# Nanobody mutations against Staphylococcus SecB

The target is the protein-export chaperone SecB from Staphylococcus.

Target sequence: MGEVRKDIRFNEPYLKNISFNVNNNFNVEKFEGISEIKLEISKGFEKAFDKENDLKGSSLVSIEIEIGGMEEINPFHIKVEVAAIFEWDNFKPNEVDDYLNINAAAILYSYCRPHISYITSASGLPTYILPFYNFTNNKMNN

Starting nanobody, numbered sequentially along the chain: DVQLQASGGGSVQAGGSLRLSCVASQNISSFYVMGWYRQVPGSQRERVALIFRVGISYAGSVEGRFTISRDNAKNSIYLQMNNLKPEDSAVYYCRAFSRGEYWGQGTQVTVSS

Structure prediction before any mutation:
Amino acid sequence: MGEVRKDIRFNEPYLKNISFNVNNNFNVEKFEGISEIKLEISKGFEKAFDKENDLKGSSLVSIEIEIGGMEEINPFHIKVEVAAIFEWDNFKPNEVDDYLNINAAAILYSYCRPHISYITSASGLPTYILPFYNFTNNKMNN
Amino acid sequence: DVQLQASGGGSVQAGGSLRLSCVASQNISSFYVMGWYRQVPGSQRERVALIFRVGISYAGSVEGRFTISRDNAKNSIYLQMNNLKPEDSAVYYCRAFSRGEYWGQGTQVTVSS
Repeated sequence: MGEVRKDIRFNEPYLKNISFNVNNNFNVEKFEGISEIKLEISKGFEKAFDKENDLKGSSLVSIEIEIGGMEEINPFHIKVEVAAIFEWDNFKPNEVDDYLNINAAAILYSYCRPHISYITSASGLPTYILPFYNFTNNKMNN
Repeated sequence: DVQLQASGGGSVQAGGSLRLSCVASQNISSFYVMGWYRQVPGSQRERVALIFRVGISYAGSVEGRFTISRDNAKNSIYLQMNNLKPEDSAVYYCRAFSRGEYWGQGTQVTVSS
């Protein structure tokens, strides 16, 4: 087994932004249940490689989660943005792109969960818990 | 806790050069990333250049014209801006990422045709 050991590390994700608004337009008669609240995910990263070794590099990764909205079917509107630094050794550039789009996104998504659970539990409405999300189906096609 | 002091902005004719400086209040050798962003009124801040502990990243619109550098002894980063264009006019902000995200106050760059 002569495989080169891949190493990727990240700092503790940083809560960059959070907003929570109770929707005064909410109509309880049109509410379809907590599981039907709209969830949108936006992700991005900025990366750089070592000048002489493109298997080594760093990235600033961010994720933004938007839940609900101001339509009558939504009890609230939430936005959460989290960011972290990822650093690696022995990762090919295409392997890093896959990691950042899938694994890093999933890691940051999980770090958003307690923020959202806490703030919704404080709202007097049912707690919203981020569902499982499969980032492999949302890999960028660009 | 981290304070960033940006300077070096000004007015210049198209084709000219400016050098921006950003001095940190703390030792920058342990920072994960520092860099420059810019903003025109009514728009979001956009990335210009980032300097990581490993590597440098530029926005495509400035690559080849701008150079970011770091001087750990002076706790500073710099942005050398050459061949400036009117579309480079903006407020330029220094950013650092360590245990959190820190921004300096902006410095205005104005490029006249």

All structures and binding effects here are predictions from computer-modelled interfaces, not measurements.

## 1. L50→K

With L50→K in CDR2, the binder is predicted to bind far less readily. The parent's leucine rests against target E46. Lysine might seem a natural partner for that glutamate, but the variant yields no reliable pose, so there are no new contacts to explain the loss. A long, charged side chain may be hard to accommodate here.

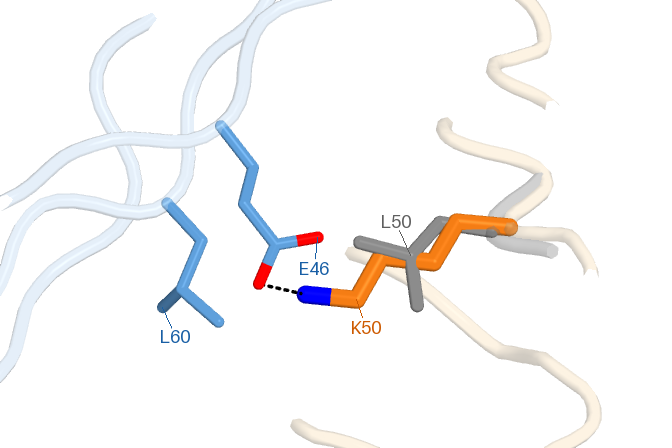
L50→K near target E46 and L60, with the old side chain gray, the new one orange and target residues blue. In every panel, a dashed line is a polar contact in that particular model; some don't hold up in repeat predictions, and the text doesn't count them.

## 2. V33→T

Were the binder to take on V33→T in CDR1, predicted binding would stay about the same. Valine packs against target I85, while the similarly shaped but more polar threonine only grazes it. Target E46 trades its salt bridge with binder R47 for one with R95 and gains a hydrogen bond from Y37, while binder F52 loses target L60. These shifts may cancel out.

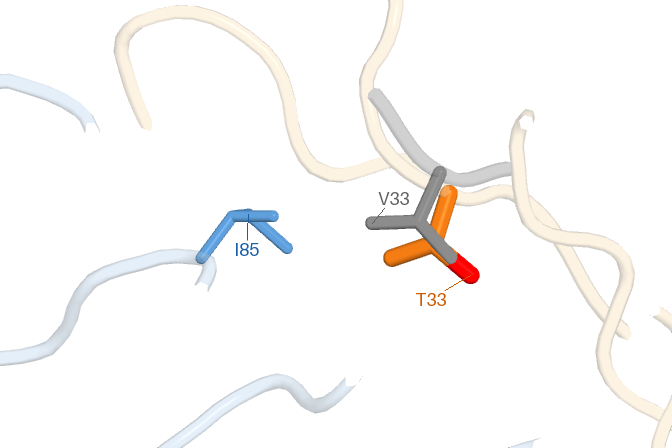
V33→T beside target I85.

## 3. F52→W

For F52→W in CDR2, the predicted effect is strongly unfavorable. The phenylalanine lies across target K47, A48, S58, S59 and L60, and tryptophan leaves no dependable pose. Its double ring is plausibly too bulky for this site.

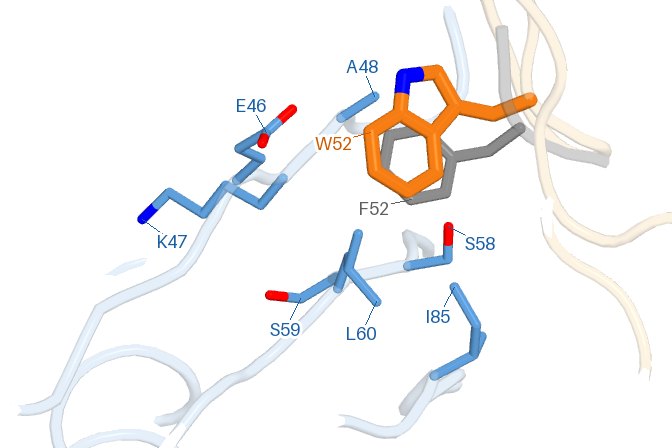
F52→W among target A48, S58, S59, L60 and their neighbors.

## 4. F97→Y

Carrying F97→Y in CDR3, the binder is expected to bind about as before. Tyrosine keeps phenylalanine's contacts with target Y14, L60 and I85, and adds packing against A83 and a hydrogen bond to its backbone. Binder E101 meanwhile loses target Y14. The new bond may only repay the cost of taking a hydroxyl out of water.

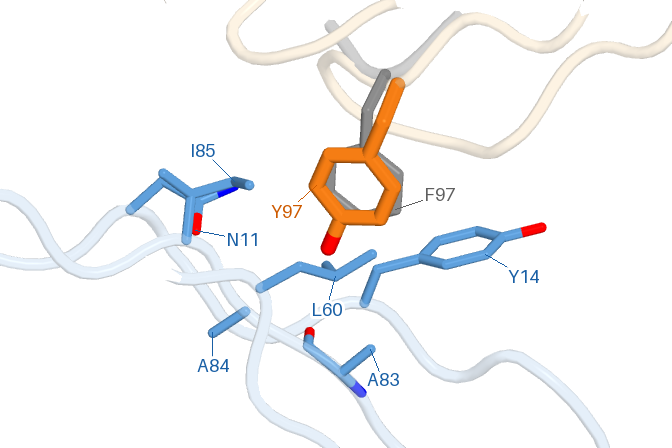
F97→Y with target Y14, L60, A83 and I85.

## 5. F97→L

Making F97→L would leave modelled binding essentially unchanged. Leucine retains target Y14 and I85 but lets go of L60. Elsewhere, binder F52 reaches target I85, and the backbone of binder V54 hydrogen-bonds to target S58. Position 97 apparently does not need an aromatic ring.

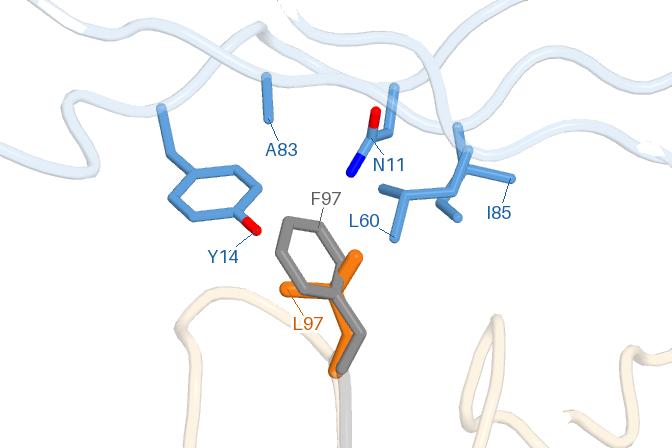
F97→L near target Y14, L60 and I85.

## 6. F52→Y, V54→F, I56→T

The CDR2 combination F52→Y, V54→F and I56→T is predicted to be very unfavorable. In the parent, F52 makes its broad contact, V54 sits against target D50 and K56, and I56 just brushes target A48. The variant cannot be placed with confidence. Two side chains grow at once, so crowding is possible, but no single mutation can be blamed.

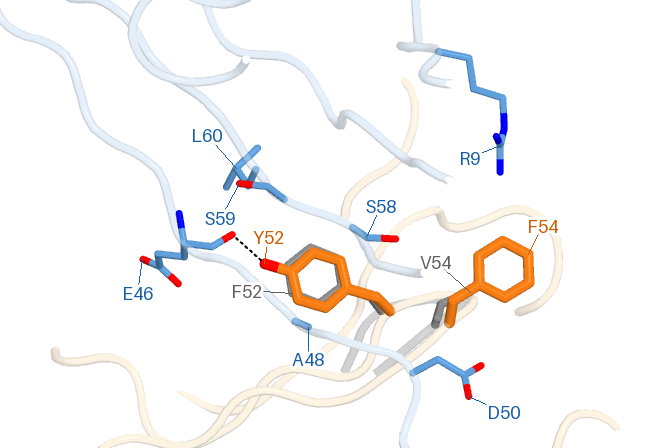
F52→Y and V54→F near target A48, D50, S58 and L60.

## 7. Y32→V

With Y32→V in CDR1, the binder is predicted to bind less readily. Tyrosine spans target N11 and I85, whereas valine touches only I85. The short side chain probably lacks the reach to cover the loop carrying N11.

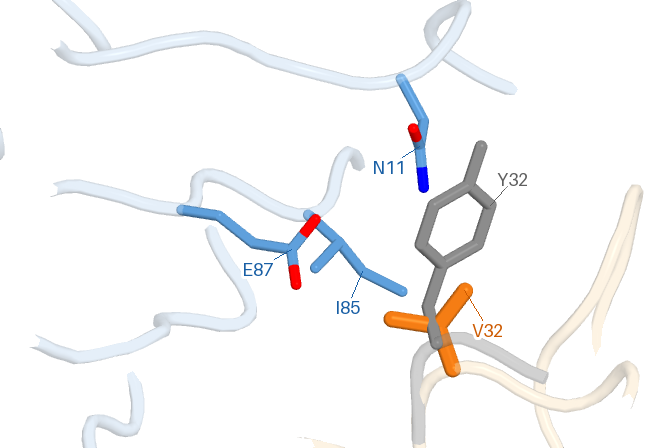
Y32→V with target N11, I85 and E87.

## 8. F52→S

Should the binder take on F52→S, the result would be a large predicted loss of binding. No convincing pose emerges. Serine is too small to replace the ring's packing against target K47, A48 and S58 through L60. Together with the tryptophan result, this suggests a site that wants something close to phenylalanine in size.

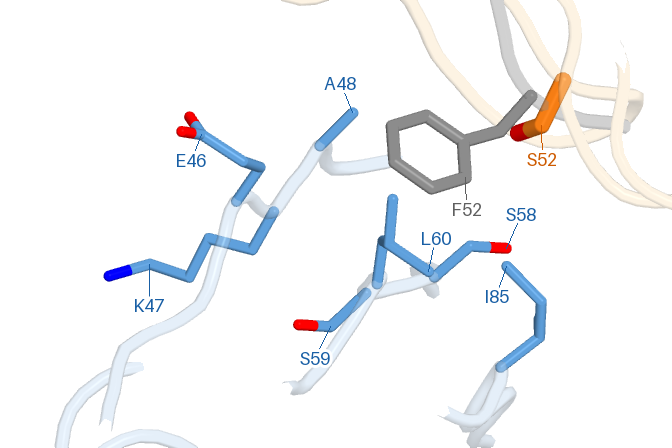
F52→S laid onto the parent's pose, near target A48, S58, S59 and L60.

## 9. L50→N

The computed effect of L50→N is favorable for binding. Where leucine merely leans on target E46, asparagine hydrogen-bonds to it. Binder F52 also reaches E46, the V54 backbone bonds to target S58, and binder R95 is no longer close to the like-charged target K16. A compact, neutral donor seems to suit the glutamate better than either leucine or lysine. This variant becomes the parent.

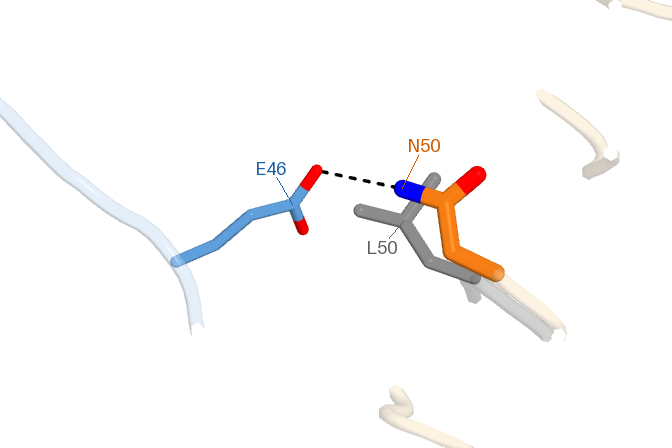
L50→N beside target E46.

## 10. S57→G

Given S57→G in CDR2, the binder is expected to bind more readily. Both serine and glycine only skim the target around K47 and A48, so the effect is probably indirect, with glycine perhaps letting the backbone settle differently.

Binder Y37 now packs against and hydrogen-bonds to target E46, while binder R47 gives up its E46 salt bridge and bonds to the backbone of target K47. Binder F52 loses target E46, and V54 loses target D50. The parent now carries N50 and G57.

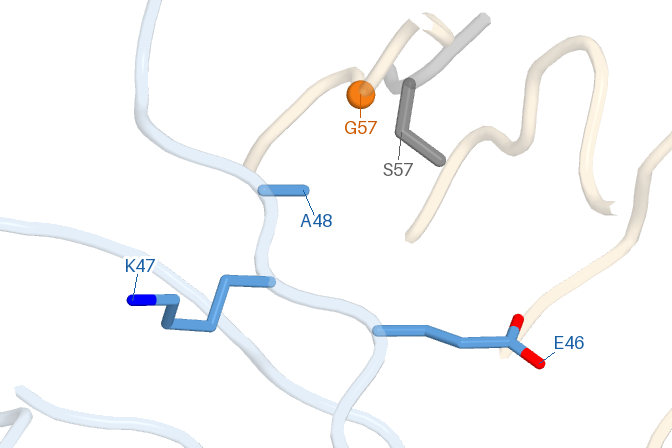
S57→G next to target E46, K47 and A48.

## 11. V33→L, F97→D, E101→D

Introducing V33→L, F97→D and E101→D would bring little change in predicted binding. L33 contacts target I85, as valine does. D97 touches target Y14 and I85 and hydrogen-bonds to Y14, but loses the ring's contacts with L60 and A83. The shorter D101, in CDR3, drops the salt bridge to target K16 and lies against Y14. Gains and losses may be masking each other, and the parent stays.

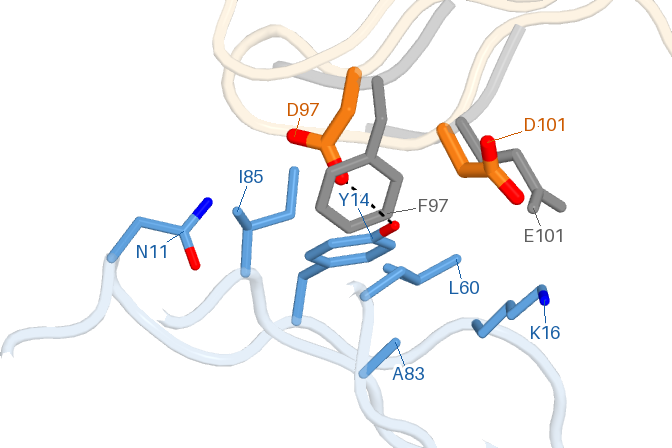
F97→D and E101→D near target Y14, K16, L60 and I85.

## 12. V33→L, F97→I, E101→D

Together, V33→L, F97→I and E101→D have a favorable predicted effect. L33 now reaches target L60 as well as I85. I97 covers those same two residues, giving up the ring's contacts with Y14 and A83. D101 exchanges the target K16 salt bridge for packing and a hydrogen bond with Y14.

Only position 97 differs from the previous variant, so isoleucine beats aspartate in this background, probably because L60 and I85 prefer a nonpolar neighbor. How the gain over the parent divides among the three mutations is unknown. All three carry forward.

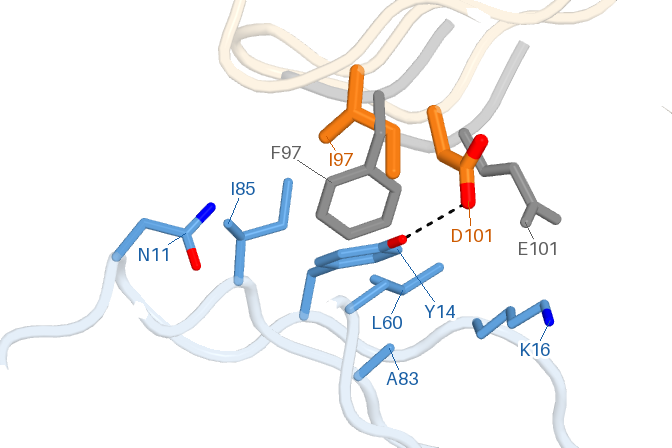
F97→I and E101→D with target Y14, K16, L60 and I85.

## 13. I56→Q

With I56→Q, the binder is modelled to bind much as before. Isoleucine hardly meets target A48 and F49. Glutamine rests on target K51, and its backbone hydrogen-bonds to that of F49. This position looks peripheral, so the extra contacts may be worth little.

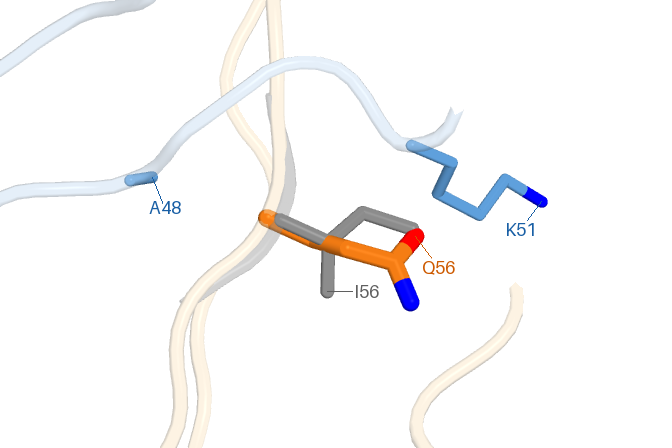
I56→Q near target A48 and K51.

## 14. F52→L

Were the binder to adopt F52→L, predicted binding would fall. Phenylalanine now touches target A48, S58, S59, L60 and I85, of which leucine keeps only the two serines. Binder V54 also loses target E87. Hydrophobicity alone seems insufficient without the breadth of a flat ring.

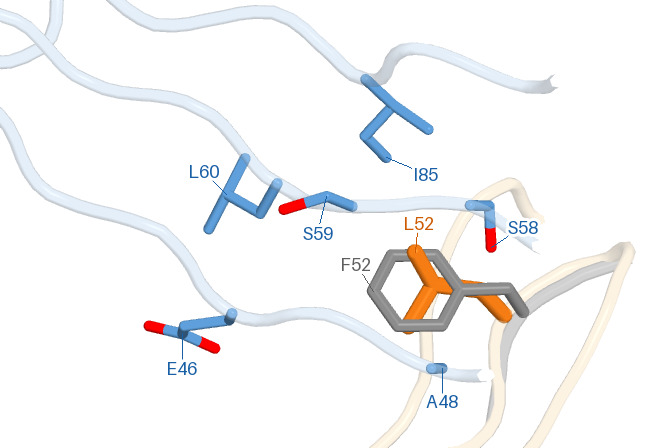
F52→L among target A48, S58, S59, L60 and I85.

## 15. N50→L, I56→T, I97→F

For N50→L, I56→T and I97→F together, the computed effect is strongly unfavorable. L50 replaces the hydrogen bond to target E46 with simple packing, and T56 stays as marginal as isoleucine. F97 regains target Y14 and A83, and binder D101 forms a salt bridge with target K16. However, binder L33 loses target I85, and binder Y37 and R47 no longer pack against E46.

A weaker hold on E46 would fit variant 9, though the mutations cannot be separated here.

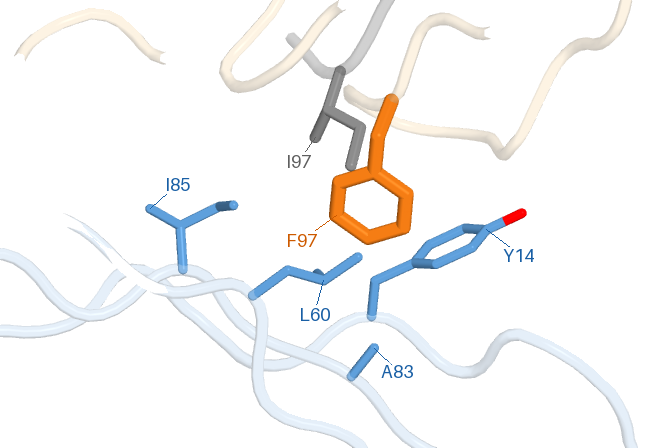
I97→F with target Y14, L60, A83 and I85.

## 16. Y32→Q, L33→M, F52→Y

Bearing Y32→Q, L33→M and F52→Y, the binder is predicted to bind about as well as the parent. Q32 keeps target N11 and hydrogen-bonds to it, but loses I85. M33 loses target L60 and scarcely reaches I85. Y52 preserves the ring's packing and adds hydrogen bonds to the backbones of target E46 and L60, perhaps offsetting those losses. Tyrosine can therefore fit at 52, at least in this background.

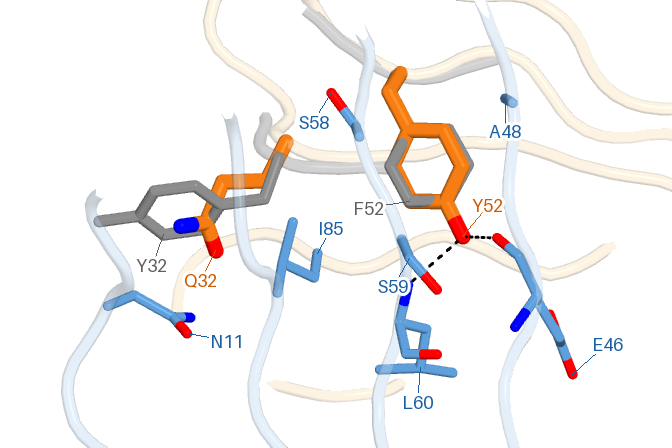
Y32→Q and F52→Y near target N11, E46, L60 and I85.

## What the predictions favor

The best design is variant 12, carrying V33→L, L50→N, S57→G, F97→I and E101→D. It has a confidently modelled interface and is predicted to bind far better than the starting nanobody.

Final sequence: DVQLQASGGGSVQAGGSLRLSCVASQNISSFYLMGWYRQVPGSQRERVANIFRVGIGYAGSVEGRFTISRDNAKNSIYLQMNNLKPEDSAVYYCRAISRGDYWGQGTQVTVSS

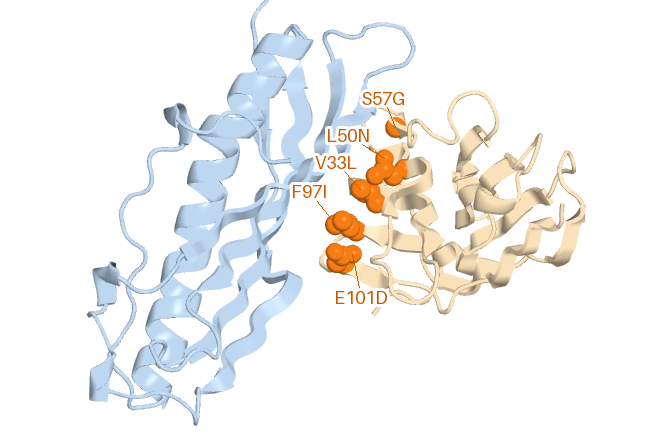
The final complex, with the target pale blue, the binder pale orange and side chains that differ from the start as orange spheres.

The predictions favor a single aromatic ring at binder position 52, lying across target A48, S58 through L60, and I85. Nonpolar L33 and I97 help cover target L60 and I85, although both positions tolerate other residues. Position 32 seems to need enough length to reach target N11.

Target E46 is best served by neutral hydrogen-bond donors, binder N50 and Y37, with glycine favored at 57. Binder D101 bonds to target Y14, R53 pairs with target E87 (an interaction never tested by mutation), and the V54 backbone bonds to target S58.

The substitutions to avoid are tryptophan, serine or leucine at 52, lysine or a return to leucine at 50, and valine at 32. Extra polar contacts are no guarantee of a predicted gain: Y97 and Q56 add hydrogen bonds to little effect, and the best design does without the original salt bridges to target K16 and E46.